# Variants of a minibinder against a DUF86 domain-containing protein

The target is a DUF86 domain-containing protein.

Target sequence: MKDDKVYLHSILESIVKIETYTNSGKEEFMTSGIIQDAVIRNLEIIGEAAKRVSQGLKEQTPEIPWRQMAGLRDVLIHDYMGISLNIVWNVVQNELPQLKRKMVVFLE

Starting binder sequence: SRKAKVKRLKKEAKELLAELKASGKNVSASMFSVIDQEIDIQAEKGNDAKLKNVIRLAKTFLSDD

Co-folded model of the target and the binder:
Amino acid sequence: MKDDKVYLHSILESIVKIETYTNSGKEEFMTSGIIQDAVIRNLEIIGEAAKRVSQGLKEQTPEIPWRQMAGLRDVLIHDYMGISLNIVWNVVQNELPQLKRKMVVFLE
Amino acid sequence: SRKAKVKRLKKEAKELLAELKASGKNVSASMFSVIDQEIDIQAEKGNDAKLKNVIRLAKTFLSDD
Repeated sequence: MKDDKVYLHSILESIVKIETYTNSGKEEFMTSGIIQDAVIRNLEIIGEAAKRVSQGLKEQTPEIPWRQMAGLRDVLIHDYMGISLNIVWNVVQNELPQLKRKMVVFLE
Repeated sequence: SRKAKVKRLKKEAKELLAELKASGKNVSASMFSVIDQEIDIQAEKGNDAKLKNVIRLAKTFLSDD
């Protein structure tokens, strides 16, 4: 439980960094290797933290896609050039805001 | 051949996407849409490596373990 909060805060911190890196929009993300690398690195951090969260917390929070977060990281570390930037952008645009809200609610 | 491999991978990826849609797994409509687009784009480009990674991602989303 104590260690879980460390991992949850790490996830939140990485989401906020990704938001900052991508606030200039999709076009800049698609053309900037620096932004792409920073986003992917933070998605890997999120997935690693998701793997380390206790099974008990995962059972208490079925609405949180722990498996999908960890699975995304596993794909990224094996062949980051193999994942589409369109899929990465969809995660940033459509998945991370929902995840952030769920994390904030749980930490309250 | 590469054409035959890409055709097979495209078919496998589309079948997995359909299975994922039917599964009730917590995957958003926008994620389904972007995966479907990527399958078509990468099959047209002949990019078997990216098709394999889409397949891996879909399998990860389907997994219960």

All structures and binding effects here are a model's predictions, presumably reasonable but not measured.

## The contact face of helices 2 and 3

The first design, S30Q/L57W/D65L, is a far poorer predicted binder than the start. In the starting binder, Ser30 on helix 2 hydrogen-bonds to target Asn90 and Asn94, Leu57 on helix 3 nestles against target Leu72, Val75 and Ile87, and the terminal Asp65 forms a salt bridge with target Arg67. The variant cannot be placed reliably on the target. Tryptophan may be too bulky for the leucine's site, but the three changes cannot be judged separately here.

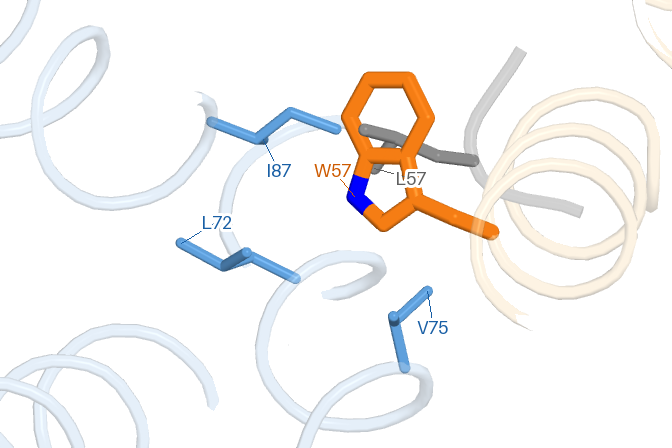
L57W is shown with target Leu72, Val75 and Ile87, with the old side chain in gray, the new one in orange and target residues in blue. Here and below, any dashes link polar atoms that lie close in one sampled model; a bond that most other predictions lack is treated as absent in the text.

With E38T, computed binding goes down. The binder's Glu38, on helix 2, hydrogen-bonds to target Ser84 and lies against both that serine and target Ile87. Threonine can also form hydrogen bonds, but it may be too short to make this one. The variant's position on the target is too uncertain to confirm that.

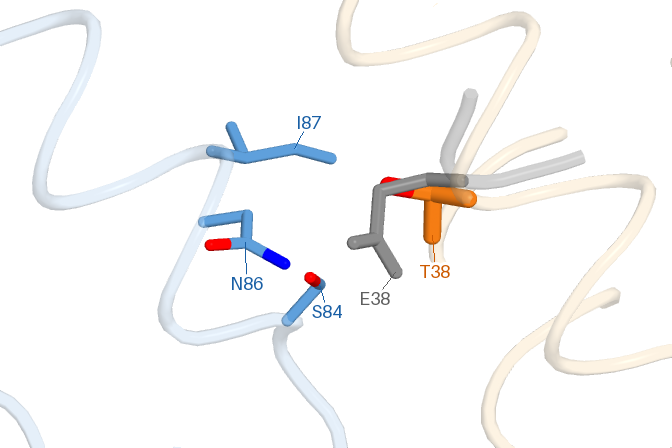
E38T is shown with target Ser84, Asn86 and Ile87.

I35K is expected to be a much weaker binder. Ile35, also on the binder's helix 2, only grazes target Ile87, yet with lysine there no dependable complex emerges. So light a contact hardly explains the loss. A charge may be poorly tolerated beside a hydrophobic target residue, or the isoleucine may support the binder's own fold.

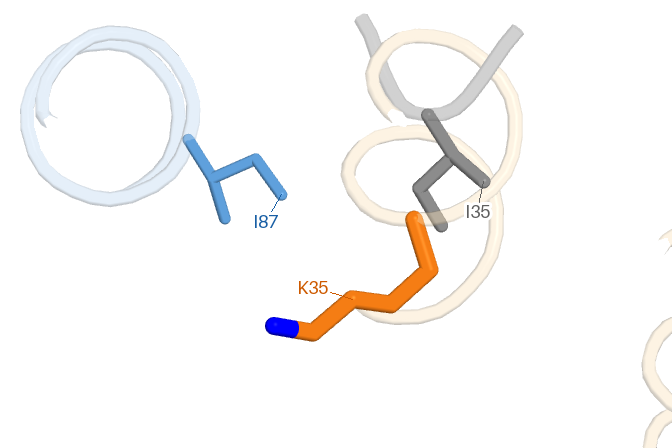
I35K is shown beside target Ile87.

## The loop before helix 2 and the length of helix 3

N26P leaves computed binding about the same. The binder's Asn26, in the loop before helix 2, hydrogen-bonds to the backbone of target Glu63 and uses its own backbone to bond to target Gln68. Proline makes neither bond and only brushes target Pro65 and Gln68. Binder Leu57 also loses touch with target Leu72, and binder Asp65 loses its salt bridge. These contacts may matter little, or proline's stiffening of the loop may offset their loss. The starting design remains the current lead.

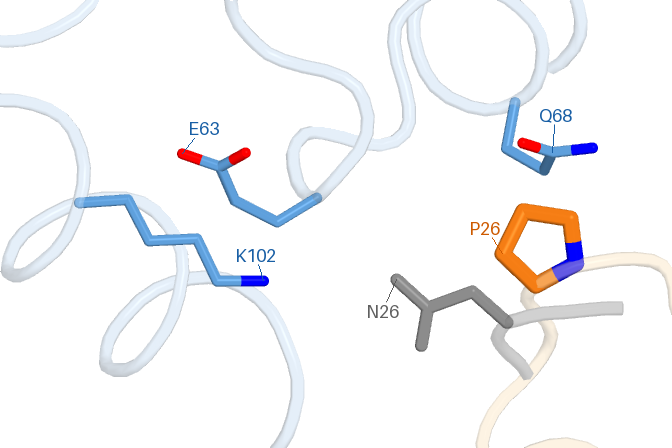
N26P is shown with target Glu63, Gln68 and Lys102.

A49R is a far better predicted binder. Ala49, early in the binder's helix 3, has no lasting contact with the target. Arginine reaches across to form a salt bridge with target Asp79 and rests against target Met81 and Gly82. It probably suits the site because it carries a positive tip for the acid on a long stem that can lie along the neighboring surface.

Elsewhere, binder Met31 now meets target Ile87, and binder Asn26 and Asn53 gain hydrogen bonds to the backbones of target Pro62 and Asp79, respectively. This design becomes the current lead, so A49R is carried forward.

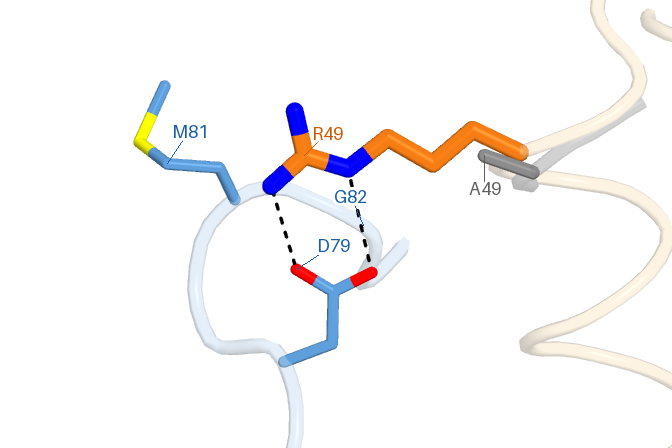
A49R is shown with target Asp79, Met81 and Gly82.

Computed binding goes down sharply with L57A. The binder's Leu57 spans a hydrophobic patch formed by target Leu72, Val75 and Ile87, whereas alanine only just reaches the latter two. Binder Ile35, Thr60 and Phe61 pick up contacts with the patch, while Asn26, Ser30 and Asn53 lose hydrogen bonds to the target. Burying nonpolar surface is a major driver of protein association, and the neighbors apparently cannot make up for the missing leucine.

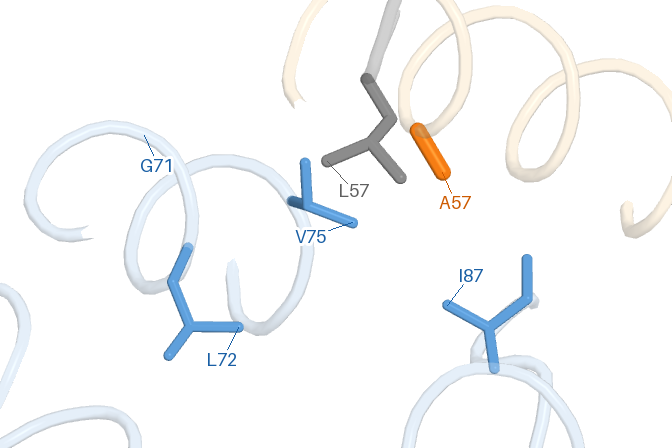
L57A is shown with target Gly71, Leu72, Val75 and Ile87.

V6R/N26P/R49A gives a much poorer predicted binder than the current lead. Binder position 6, on helix 1, makes no consistent target contact as either residue. Pro26 trades the asparagine's hydrogen bonds for faint contact with target Pro65 and Gln68, and Ala49 gives up the salt bridge to target Asp79 along with the nearby packing. Losing the arginine is the likeliest cause, since A49R alone has a large effect and N26P alone has almost none.

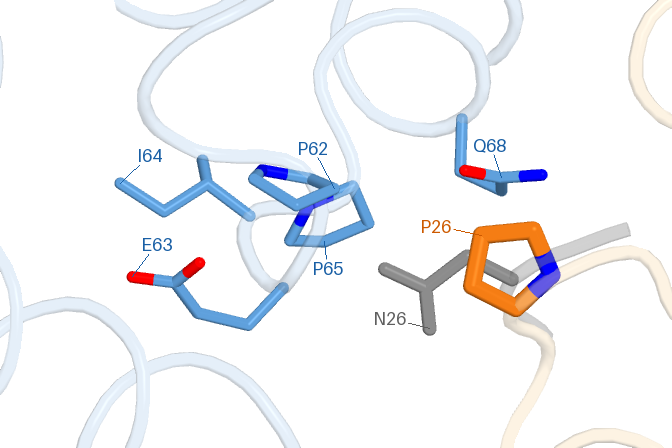
N26P is shown with target Pro62, Glu63, Ile64, Pro65 and Gln68.

## Helix 3 and the C-terminal tail

With S63A, computed binding goes up. Ser63, in the binder's tail, makes a backbone hydrogen bond to target Arg67, which alanine merely skims. The bonds from binder Asn26 and Asn53 to the backbones of target Pro62 and Asp79 also disappear, so the contacts do not explain the gain. Alanine favors helical structure more than serine does and might steady the end of helix 3. The current lead now carries A49R/S63A.

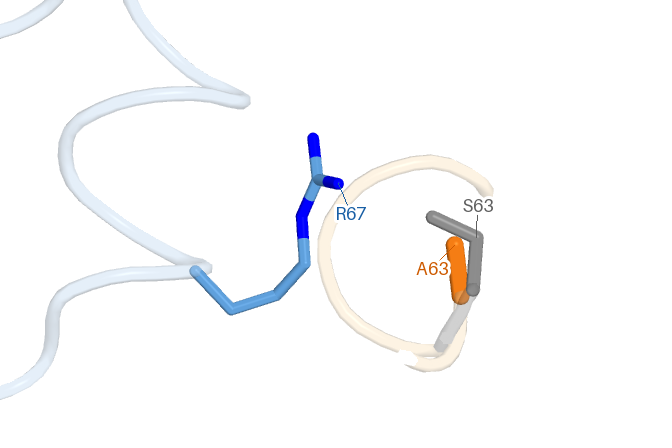
S63A is shown beside target Arg67.

F61V is expected to bind far more weakly. The binder's Phe61, late in helix 3, sets its ring against target Gln68, and with valine the model finds no convincing arrangement of the two proteins. Valine is still hydrophobic, but it is shorter and branches close to the backbone. It probably covers less of the target and may suit the helix less well.

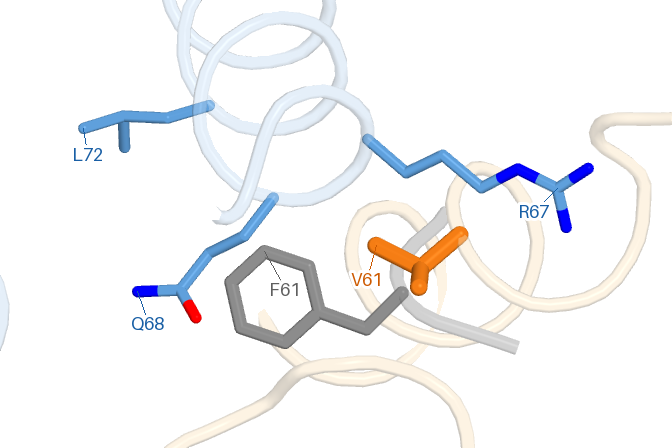
F61V is shown with target Arg67, Gln68 and Leu72.

R49I makes a far poorer predicted binder. In the current lead, Arg49 pairs with target Asp79 and leans on target Met81. Isoleucine keeps the methionine contact but cannot form the salt bridge. The comparison is useful because it separates arginine's two roles: nonpolar contact alone seems insufficient, which points to the charge pair as the main benefit.

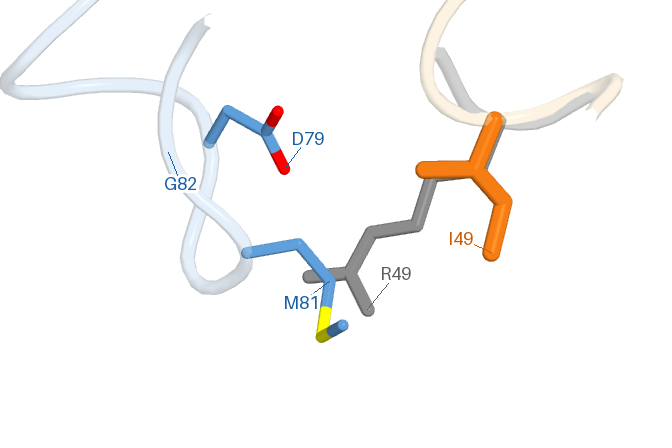
R49I is shown with target Asp79, Met81 and Gly82.

D64H sends computed binding steeply down. Both aspartate and histidine at this position in the binder's tail make only glancing contact with target Arg67. Binder Asp65 gains a salt bridge to that arginine, but binder Thr60 loses its backbone hydrogen bond to it, and binder Met31 parts from target Ile87. Removing a negative charge near the arginine may matter, since charges attract without touching, though the direct contact does not account for so large a loss.

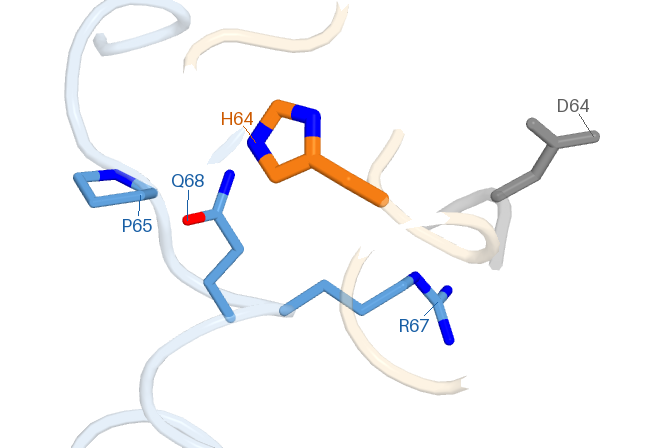
D64H is shown with target Pro65, Arg67 and Gln68, with the old binder laid onto the new pose.

The design S30T/L57E/T60Y is expected to be a much weaker binder. In the current lead, Ser30 hydrogen-bonds to target Asn90, Leu57 covers the hydrophobic patch, and Thr60 sits against target Gly71 while its backbone bonds to target Arg67. The variant has no trustworthy placement. Burying glutamate among nonpolar residues is usually costly, and tyrosine may not fit where the helices approach at a glycine, but no single change can be blamed.

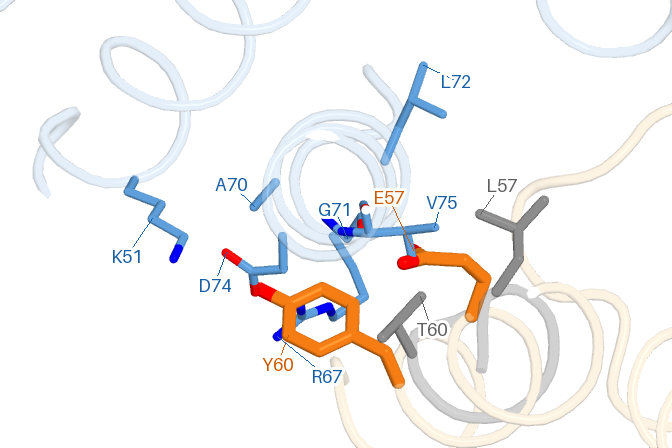
L57E and T60Y are shown near target Arg67, Gly71, Leu72 and Val75, with the variant laid onto the earlier design's pose.

D65L on its own is a far poorer predicted binder. The current lead's terminal Asp65 lies against target Arg67, while leucine finds no stable partner. As with D64H, the tail loses an acid near a positive target residue, which suggests that negative charge helps here even without a well-formed salt bridge. This change may also contribute to the result for S30Q/L57W/D65L.

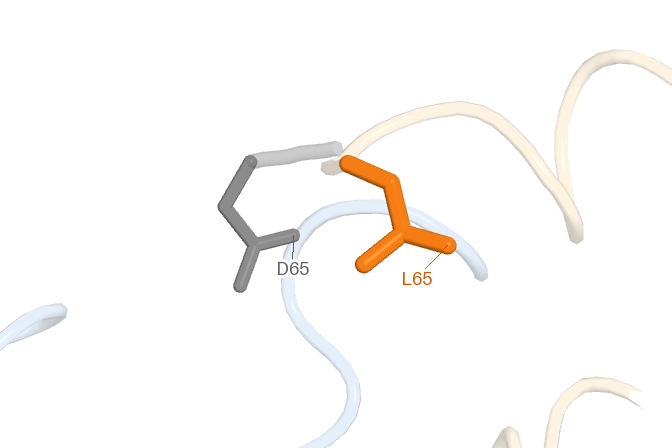
D65L is shown with the old binder laid onto the new pose and no target residue close enough to draw.

Computed binding falls a long way with R49A/R56K/F61W, all on the binder's helix 3. Ala49 loses the salt bridge to target Asp79. Lys56 keeps the contact that Arg56 makes with target Val75, but not its hydrogen bond and packing with target His78. Trp61 stays against target Gln68, as Phe61 does, and adds a hydrogen bond to that residue's backbone.

Among other shifts, binder Leu57 leaves target Ile87, and binder Lys25 comes near the like charge of target Arg67. Losing Arg49 could explain much of the drop, so the individual effects of R56K and F61W remain unknown.

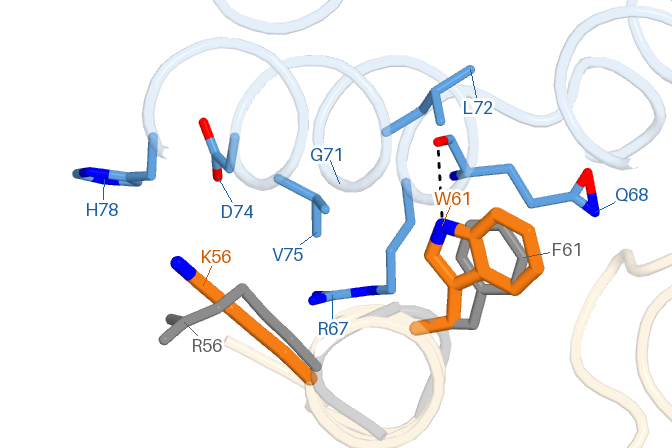
F61W and R56K are shown with target residues including Gln68, Leu72, Val75 and His78.

K50Q is a poorer predicted binder. The binder's Lys50, on helix 3, rests against Gly82 in a target loop. Glutamine keeps that contact and adds a hydrogen bond to the glycine's backbone, while binder Glu38 gains contact with target Asn86. These additions do not explain the decline. The positive charge may be useful, and a new hydrogen bond need not be a net gain, because both partners must first give up bonds to water.

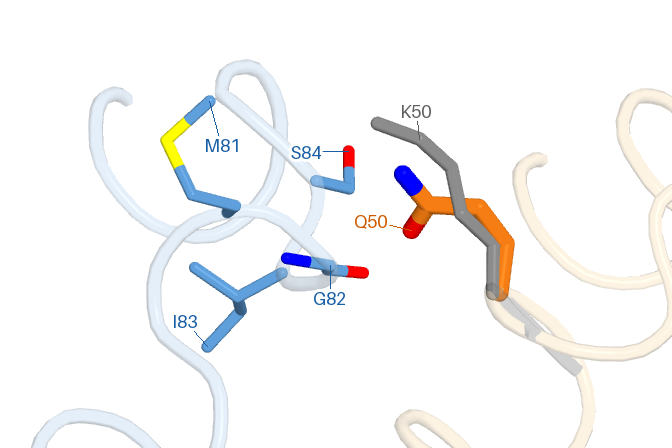
K50Q is shown with target Met81, Gly82, Ile83 and Ser84.

## Around the start of helix 2

V27T/M31T/D65Q is expected to bind much more weakly. In the current lead, Val27 in the loop touches target Gln68, Met31 on helix 2 touches target Ile87, and Asp65 lies by target Arg67. The model cannot settle on a complex for the variant. Two nonpolar side chains become more polar and the tail loses an acid, and any of these changes could contribute.

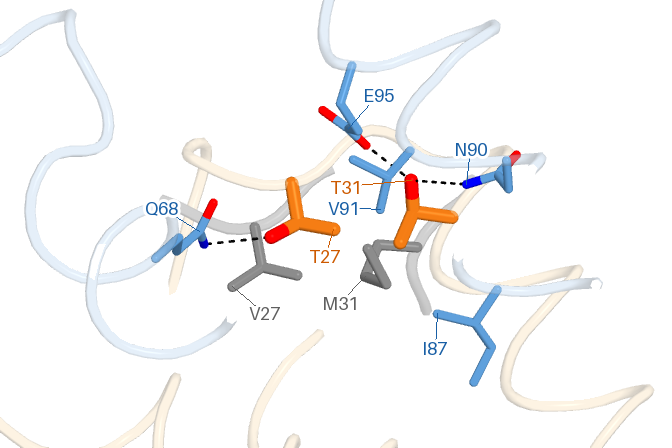
M31T and V27T are shown with target Gln68, Ile87, Asn90, Val91 and Glu95.

N26P/D48I/V54I is a better predicted binder. The binder's Pro26 gives up the asparagine's hydrogen bond to the backbone of target Glu63, keeps its contact with target Pro65 and also settles against target Gln68. On the binder's helix 3, position 48 makes no persistent target contact before or after, and position 54 only grazes target Ile87 in either form. Binder Glu38 gains contact with target Asn86, and the backbone of binder Phe61 bonds to target Gln68.

N26P alone is neutral in the starting design, so it cannot simply take the credit. The isoleucines may adjust the binder's own packing, or the changes may work together. All three join A49R/S63A in the current lead.

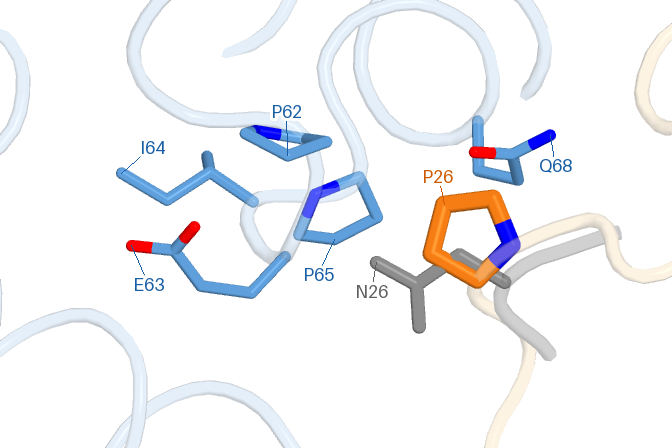
N26P is shown with target Pro62, Glu63, Ile64, Pro65 and Gln68.

With S30D, computed binding goes down. The binder's Ser30 hydrogen-bonds to target Asn90 and Glu95 and lies against target Asn94, while aspartate keeps only the last of these contacts. A serine hydroxyl can donate a hydrogen bond to glutamate. A charged aspartate side chain cannot, and is probably repelled by it as well.

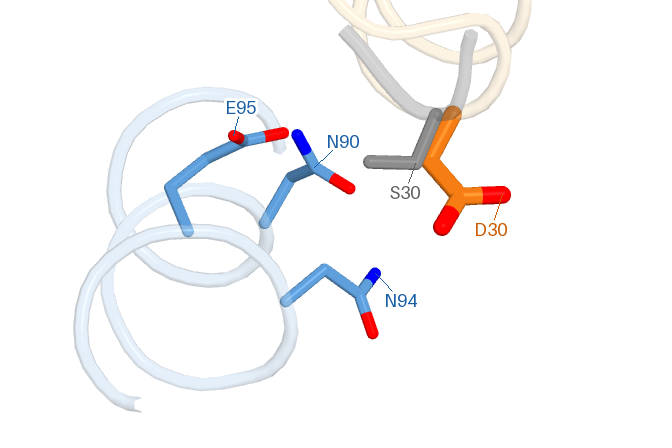
S30D is shown with target Asn90, Asn94 and Glu95.

M31H yields a far poorer predicted binder. The binder's Met31 lays its flexible, nonpolar side chain against target Ile87, and with histidine the binder's placement becomes unreliable. A rigid, polar ring probably adapts less well to this hydrophobic surface.

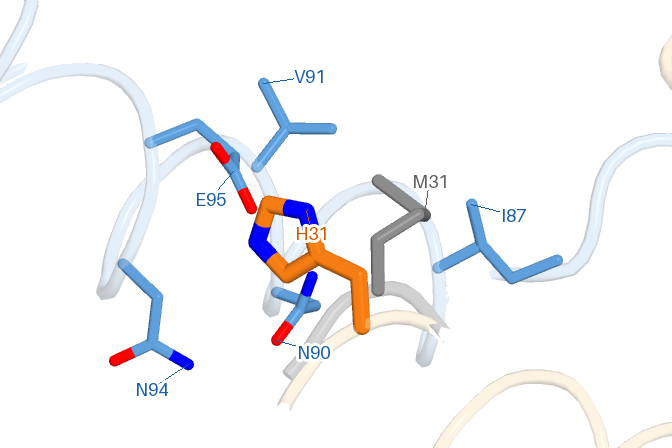
M31H is shown with target Ile87, Asn90, Val91, Asn94 and Glu95, with the variant laid onto the earlier design's pose.

## The whole interface

The best design overall carries N26P/D48I/A49R/V54I/S63A. It is a far better predicted binder than the start, and its interface is modelled with confidence.

Its sequence is: SRKAKVKRLKKEAKELLAELKASGKPVSASMFSVIDQEIDIQAEKGNIRKLKNIIRLAKTFLADD

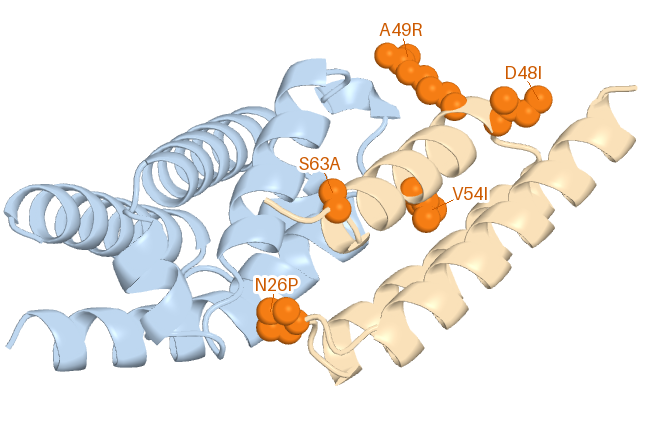
The whole final complex is shown with the target in pale blue, the binder in pale orange and the side chains that differ from the start as orange spheres.

The predictions favor a binder that covers the target's hydrophobic patch at Leu72, Val75 and Ile87 with well-fitted nonpolar side chains. Binder Leu57 is central, Met31 and Val34 add contact with target Ile87, and the ring of binder Phe61 lies against target Gln68 nearby. Shrinking position 57 to alanine or 61 to valine is strongly disfavored, as is histidine at 31 or lysine at 35.

Around that patch, the predictions favor complementary charge. The clearest case is a long, positive side chain at binder position 49 that reaches target Asp79, a role that neither alanine nor isoleucine fills. Lysine is preferred to glutamine at binder position 50. Beyond the other end of helix 3, the tail does best keeping both Asp64 and Asp65 near target Arg67.

On helix 2, the favored polar residues are a small hydrogen-bond donor at position 30, facing target Asn90 and Glu95, and a glutamate at 38 that reaches target Ser84. Aspartate at the first and the shorter threonine at the second both lower computed binding. Binder Ala63 and the combination of Pro26, Ile48 and Ile54 are also favored, although their contacts with the target do not make clear why.